# A nanobody against a putative restriction endonuclease domain

The surface covered by this nanobody (VHH) joins the end of a helix, the loop that follows it and neighbouring strands, mixing exposed backbone with charged side chains. It belongs to a putative restriction endonuclease domain-containing protein from Anaerolineae. All structures and binding effects described here are computed, not measured.

Target sequence: MTVEELAKLPPDQSRGELIRGEFSSMSPAGHSHGSIASNILLFVATFVRDHKLGKTYAAETGFILARDPDTVRAPDAAFVRTERLANQPATGFFEGAPDLAVEVISPSETVDEVESKVIDYLEAGTALVWLIYPRTQTVTIYRSLTDIEILTIEGTLDGGKLLPGFSVSLQEIFE

Starting binder: EVQLVESGGGVVQPGGSLRLSCVASRIPIRYNAIAWYRQTPGNQRDWLATINARGYKTYADSVKGRFTVSRDNAKNTVYLQMNSLRPEDTALYYCRDDNLDYWGQGTLVTVSS

The predicted pose of the binder on its target:
């Protein structure tokens, strides 16, 4: 399945991702997942807007990470730098990887599925991947496949070079 | 320290061609997405083209069909082939490692008759 083929499906049959040409449908998220995703998006979007760093995106926004076969991922939150916003198509999915991808991990996701997402984002040019784990109240930060940090509830999520001065406690994220 | 160095800029007549190089040091680029941007005085840098780690290429509409990005991982280098150059292509051209958020210093391209 291609991006163009996905775009031709009825809206009620096209909620999901493309993973190397295979369609993976999405169910509505649980309310705890939604609350946590809302919290992190609020913090990131407020910071990005206040510092005029670019644009943030809510859940179900599609990012075209590869073609032939096509991969489209829909992170729970995303950020793209201002310099990358020009020349995007007026409608449809974003052409390219977000600079930041945030994934709130559901209990139904397997280790292999989560690894696949991280690899897809990083190979496409994403600078930071944040994996938010509600069950354990931990956050895993991928800067690369060999530069990984794990935070526990006492920790603080830092935006690094990408979001300079961004800082939020895990307690605030999971509240 | 990681460095990206652009080269191959210069002066060319309208309709001409140039090939820019972006050479990385201290880190292999084979796992990273590398993108080209350009900047005119008084404006922000604008994205032009990206080549990802798997070799997938994307282009801004303004350069599609005229510019081609490619990579040579053995030389740790990404190229931008620019054909059918126009006066509005005059700019400072940068490469960026999108994963590391590192920018090169830029190479100047001037298209004038």
């Amino acid at each position: 399945m291609t991006v163009e083929e996905l775009a031709k499906l009825p809206p009620d049959q096209s909620r999901g991702e493309l993973i190397r040409g295979e369609f993976s449908s999405m169910s509505p998220a649980g309310h705890s997942h939604g609350s946590i995703a809302s919290n992190i998006l609020l913090f990131v979007a407020t910071f990005v807007r206040d510092h005029k760093l670019g644009k943030t995106y809510a859940a179900e926004t599609g990012f075209i990470l590869a073609r032939d076969p096509d991969t489209v991922r829909a992170p729970d939150a995303a950020f793209v730098r201002t310099e990358r916003l020009a020349n995007q198509p007026a409608t449809g999915f974003f052409e390219g990887a977000p600079d930041l991808a945030v994934e709130v991990i559901s209990p139904s996701e397997t280790v292999d599925e989560v690894e696949s997402k991280v690899i897809d984002y990083l190979e496409a040019g994403t600078a930071l991947v944040w994996l938010i784990y509600p069950r354990t109240q931990t956050v895993t930060i991928y800067r690369s496949l060999t530069d990984i940090e794990i935070l526990t509830i006492e920790g603080t999520l830092d935006g690094g070079k990408l979001l300079p001065g961004f800082s939020v406690s895990l307690q605030e994220i999971f509240e | 320290e990681v460095q990206l160095v652009e080269s191959g800029g210069g002066v060319v007549q309208p309709g001409g061609s140039l090939r820019l190089s972006c050479v990385a040091s201290r880190i292999p680029i084979r796992y990273n997405a590398i993108a080209w941007y350009r900047q005119t005085p008084g404006n922000q840098r604008d994205w032009l083209a990206t080549i990802n780690a798997r070799g997938y290429k994307t282009y801004a509409d303004s350069v599609k069909g005229r510019f081609t990005v490619s990579r040579d991982n053995a030389k740790n280098t990404v190229y931008l082939q620019m054909n059918s150059l126009r006066p509005e292509d005059t700019a400072l051209y940068y490469c960026r490692d999108d994963n590391l958020d590192y920018w090169g210093q830029g190479t100047l391209v001037t298209v004038s008759s």

Numbering is sequential along each chain and follows no antibody scheme. Initially, the binder's CDR2 loop meets target residues L65–R67, E123 and A124, its CDR3 meets R81, L122, G125, T126 and K161, and its framework meets E83, R84 and N87. Each candidate carries mutations in the binder and is compared with the reference, the best design up to that point.

## The binder's loops around the target helix

The first change to the binder is N99→G, and the predicted outcome is a steep decline in binding. In CDR3, N99 hydrogen-bonds to the backbone of target L122 and T126 and rests against G125. With glycine, no reliable binding arrangement emerges. Backbone groups at a helix end often need polar partners, so the asparagine amide probably serves as an anchor.

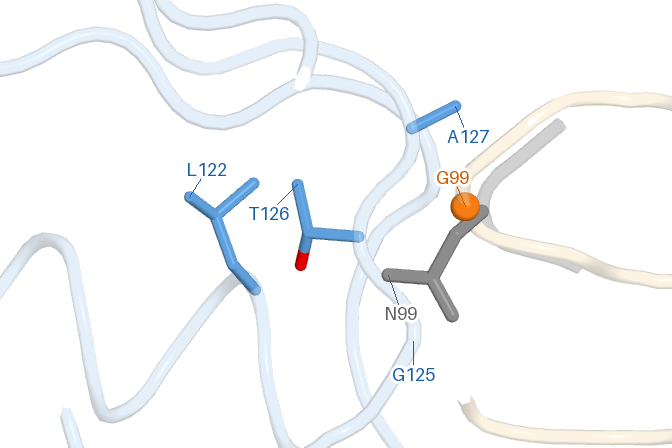
N99→G beside target L122, G125, T126 and A127, with the old side chain gray, the new one orange and target residues blue. Throughout, dashed lines are the polar contacts of just the one model drawn; the text follows the consensus of the predictions, so the two can differ.

In the N52→D + R54→Y + D98→E + Y102→F candidate, predicted recognition is far poorer than in the reference. Binder N52 hydrogen-bonds to the backbone of target L65, and R54 forms a salt bridge with target E123. Aspartate lacks the amide donor and tyrosine the positive charge. The candidate has no dependable placement, however, and no single mutation can be blamed.

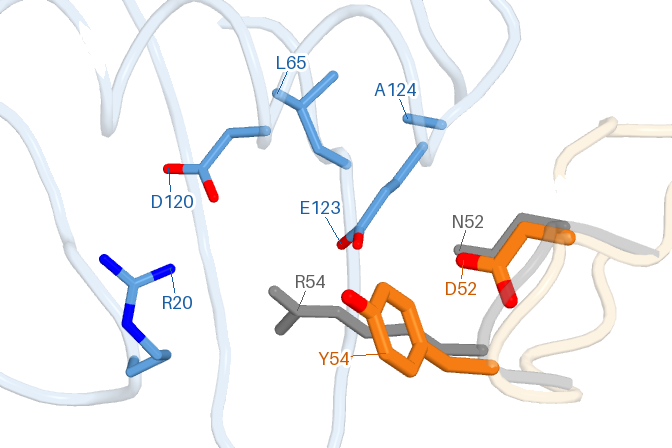
R54→Y and N52→D, overlaid on the earlier pose, with target R20, L65, D120, E123 and A124.

The outcome of N32→Y + K57→P + D98→N + N99→Q for engagement of the target is a large predicted loss. Binder N32 and K57 have no lasting target contacts, whereas D98 and N99 both lie against target G125. Glutamine retains an amide but may carry it too far out, although the accompanying mutations could equally explain the uncertain complex.

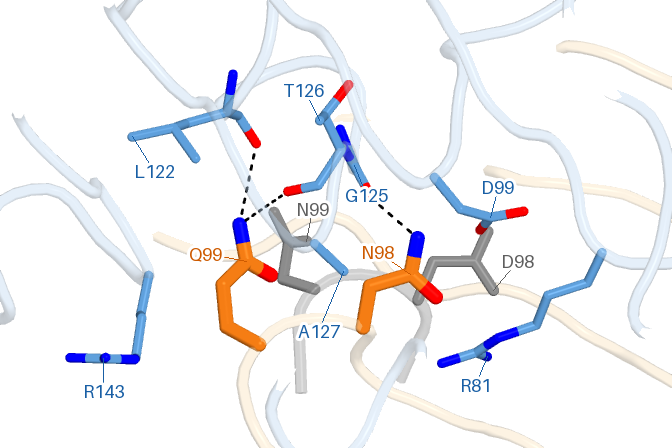
N99→Q and D98→N near target R81, L122, G125 and T126.

The predicted affinity conferred by Y102→Q roughly equals that of the reference. Either side chain merely grazes target K161, suggesting that this CDR3 position is peripheral. The backbone of binder D101 loses its hydrogen bond to K161 at no evident cost. The starting design remains the reference.

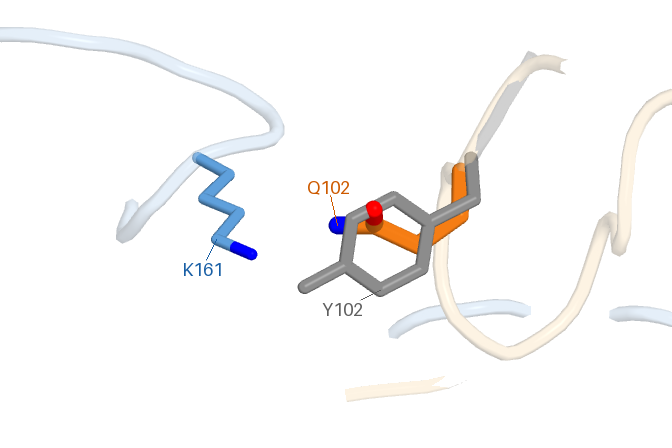
Y102→Q beside target K161.

## CDR2 and the target strand

Once N52→T + Y56→L is introduced, the binder is expected to hold the target about as before. T52 keeps the contact with target A124 but loses the bond to L65, while L56 takes over the tyrosine's packing against A66 and R67. In this pairing, neither that bond nor an aromatic ring appears essential. The mutations are not retained.

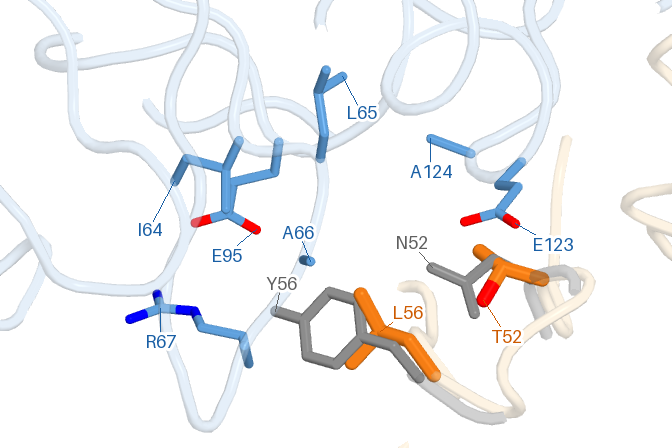
Y56→L and N52→T with target L65, A66, R67 and A124.

As for N52→L, the binder ends up binding far worse in the prediction, with no trustworthy placement. Losing the bond to target L65 seems an insufficient explanation, because threonine also loses it. More likely, the space beside L65 and A124 suits a small, neutral, polar residue better than a bulkier hydrocarbon.

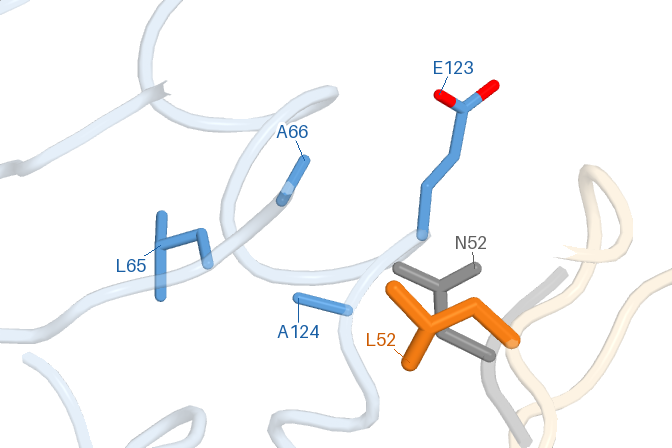
N52→L among target L65, A66, E123 and A124.

The next change is Y56→E, and the computed outcome is a sharp decline. Tyrosine and leucine both offer a nonpolar surface to target A66 and R67, whereas glutamate yields no convincing complex. Despite the nearby arginine, this site seems to favor hydrophobic packing over a carboxylate that is costly to strip of water.

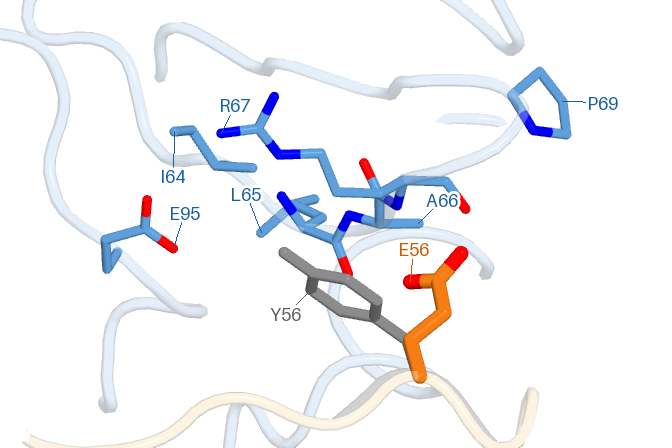
Y56→E, overlaid on the earlier pose, with target I64–R67 and E95.

## CDR1 and CDR3 beside target G125

In the A33→Q candidate, modelled recognition is much poorer than in the reference. A33 of CDR1 only brushes target E123, A124 and G125, yet its replacement leaves the binding arrangement unresolved. A light contact can mark a place with little spare room, and glutamine may crowd the helix end.

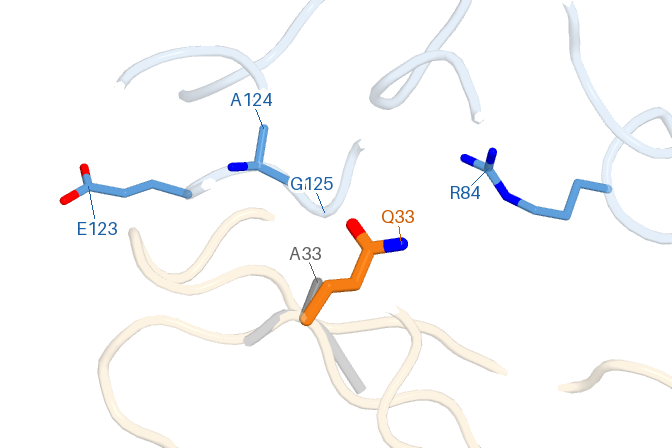
A33→Q near target R84, E123, A124 and G125.

For target engagement, D98→G brings a large predicted loss. Binder D98 leans against target G125, and the glycine candidate settles into no credible position. That modest contact hardly explains so large an effect. Removing the negative charge or loosening CDR3 next to N99 may contribute.

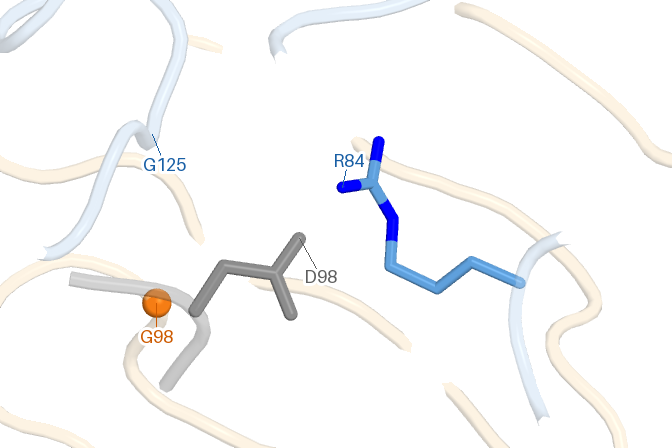
D98→G with target R84 and G125.

## The flanks and centre of the interface

The computed affinity conferred by Y56→W + D101→E exceeds that of the reference. The larger ring of W56 keeps target A66 and R67 and also reaches I64, L65, E95 and G96. E101 gives up the aspartate's salt bridge with target R81, but lies against A127, K161 and L162 and hydrogen-bonds to the L162 backbone.

R81 now pairs with binder D98 and hydrogen-bonds to Y37. Binder D61 gains a backbone bond to target N87, while W47 loses its bond to E83 and R96 its salt bridge with target D99. Broader packing on both flanks plausibly helps, but the credit cannot be divided. This candidate becomes the reference.

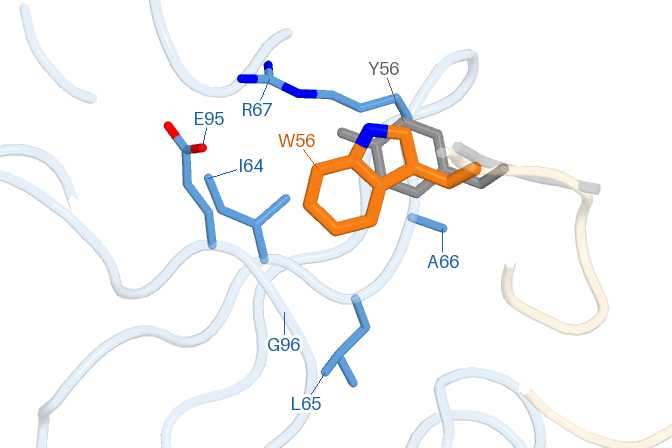
Y56→W against target I64–R67, E95 and G96.

With Y31→W + D98→W in place, the binder is predicted to hold the target far more loosely. Binder Y31 only skims target L122 and E123, while D98 now bridges to R81 and adjoins G125. Tryptophan cannot supply that charge and may be too large, but without a reliable structure either mutation could be responsible.

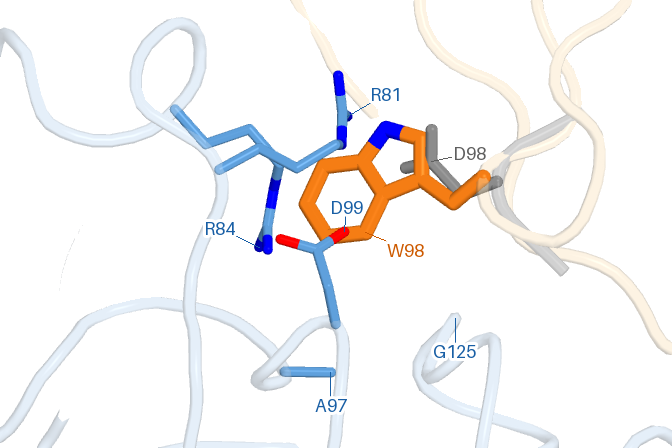
D98→W, overlaid on the earlier pose, with target R81, R84, D99 and G125.

As for N99→Y, the binder ends up with much weaker predicted binding and no well-defined placement. A ring tipped with a hydroxyl is unlikely to reproduce the compact amide's bonds to the backbone of target L122 and T126. Adding bulk serves no better here than removing the side chain.

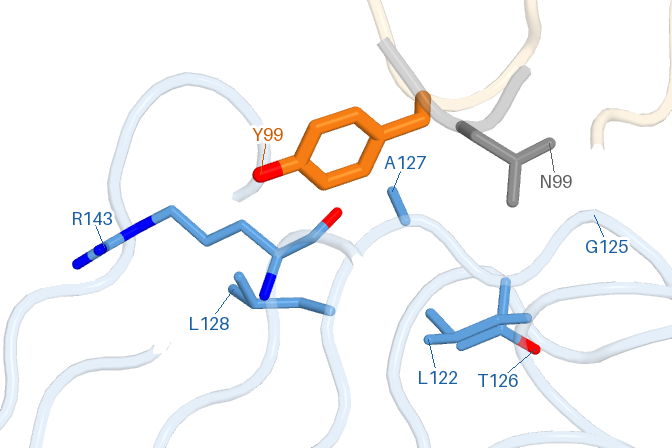
N99→Y, overlaid on the earlier pose, with target L122, G125–L128 and R143.

Another candidate carries N52→K + R96→D, and the expected outcome is a severe decline. Binder R96 sits near the like-charged target R81, so reversing its charge looks attractive, but an aspartate would add negative charge near D98. Lysine also brings length and charge to the site beside target L65 and A124. No dependable complex forms, and the effects cannot be separated.

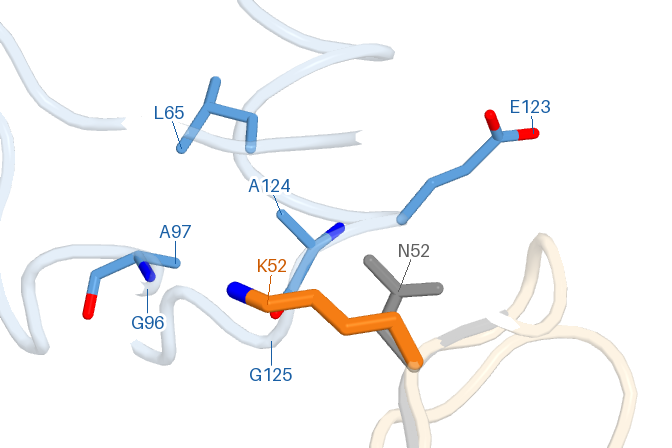
N52→K, overlaid on the earlier pose, with target L65, E123, A124 and G125.

In the A53→V + R96→W candidate, predicted recognition falls far below that of the reference. Binder A53 nestles against target E123, and their backbones share a hydrogen bond. Branched valine could disturb this close approach, or tryptophan could crowd target R81. The modelled arrangement is too uncertain to tell.

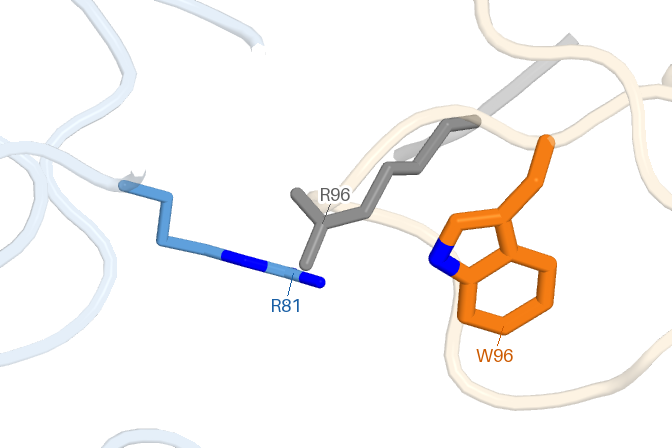
R96→W beside target R81.

The outcome of N99→V for engagement is a heavy predicted loss, again without a reliable placement. Valine is fairly close to asparagine in size, but its side chain cannot hydrogen-bond to target L122 or T126. Taken with the other replacements, this suggests that the site needs a polar group at just the right reach.

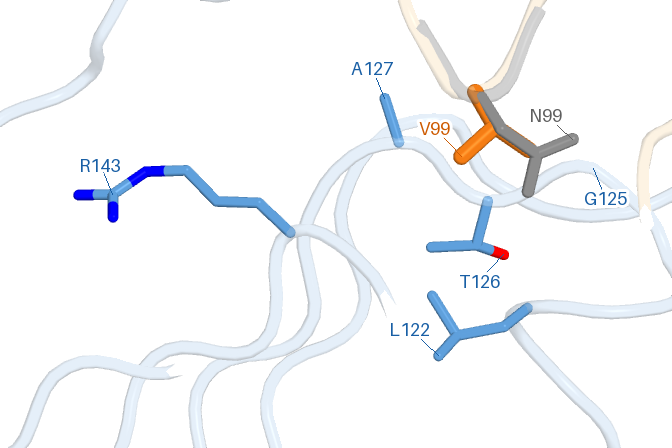
N99→V, overlaid on the earlier pose, with target L122, G125–A127 and R143.

## Position 56 and the surrounding loops

The predicted affinity conferred by W56→F surpasses that of the reference. Phenylalanine still covers target I64–R67 but no longer reaches E95 or G96, and binder D98 loses its contact with G125. These contacts do not explain the gain, though the smaller ring may sit more comfortably on the strand. This candidate is the new reference.

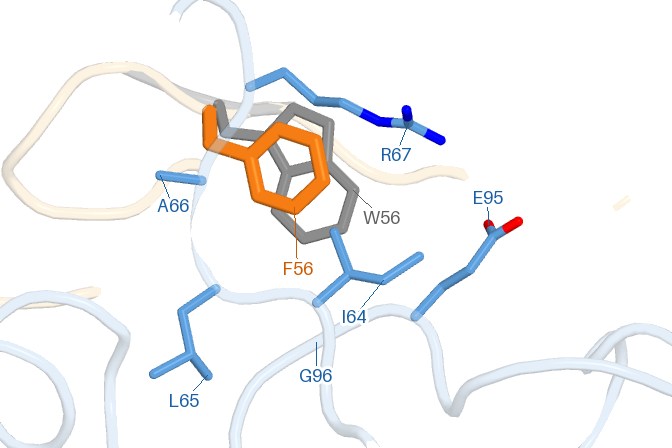
W56→F with target I64–R67, E95 and G96.

Once P28→T + Y31→L + F56→Y + E101→D is introduced, the binder is expected to bind more loosely. The CDR1 mutations hardly alter any contacts, and Y56 covers the same target residues as phenylalanine. The shorter D101 loses its packing against target A127, K161 and L162 and its bond to the L162 backbone. It regains R81, which releases binder Y37 and D98. This reversal is a plausible but unisolated cause, and the F56 design remains the reference.

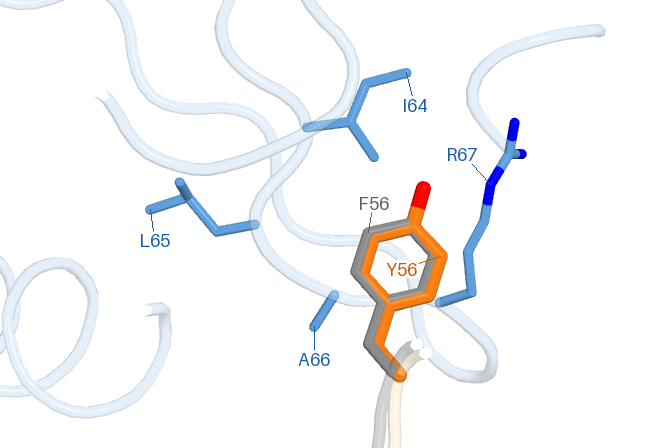
F56→Y against target I64–R67.

As for Y31→L + G55→L + F56→W + L100→G, the binder ends up binding better in the prediction. W56 again reaches target E95 and G96, L31 adds a light touch on L145, and L55 makes no persistent contact. G100 preserves a backbone hydrogen bond to target K161. Binder R54 gains packing against target A66 and D120, while the framework trades some contacts around E83 and N87.

Because phenylalanine outperforms tryptophan in the single-mutation comparison, the gain probably depends on the accompanying mutations, perhaps through altered loop shapes. All are carried forward.

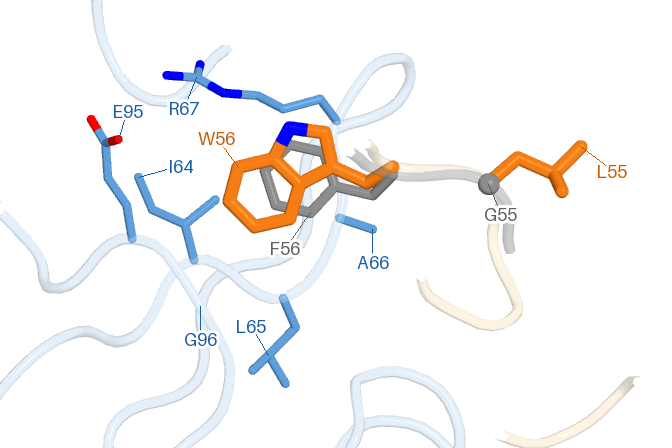
F56→W and G55→L with target I64–R67, E95 and G96.

## What this target wants from a binder

This last candidate, Y31→L + G55→L + Y56→W + L100→G + D101→E relative to the start, is the best overall. It has a confidently modelled interface and far better predicted binding than the starting design.

Final binder: EVQLVESGGGVVQPGGSLRLSCVASRIPIRLNAIAWYRQTPGNQRDWLATINARLWKTYADSVKGRFTVSRDNAKNTVYLQMNSLRPEDTALYYCRDDNGEYWGQGTLVTVSS

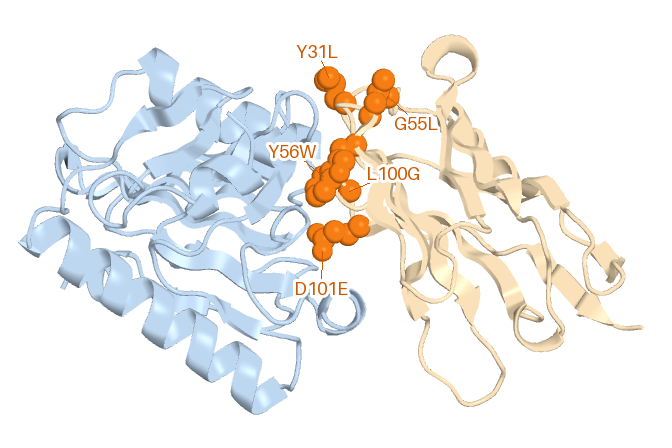
The final complex, with the target pale blue, the binder pale orange and side chains that differ from the start as orange spheres.

The predictions favor a closely fitted centre. Binder N99 supplies a short amide to the backbone of target L122 and T126, position 33 stays small, and position 52 suits a small, neutral, polar side chain. A53 bonds to target E123 and R54 forms salt bridges with D120 and E123, although neither is tested alone.

On the flanks, the predictions favor a hydrophobic ring at binder position 56 over target I64–R67, either phenylalanine or tryptophan depending on context. They also lean toward glutamate at 101, which reaches target L162 while binder D98 and Y37 engage R81. They disfavor replacing N99, stripping away the D98 side chain, adding bulk at 33 or 52, and placing a negative charge at 56.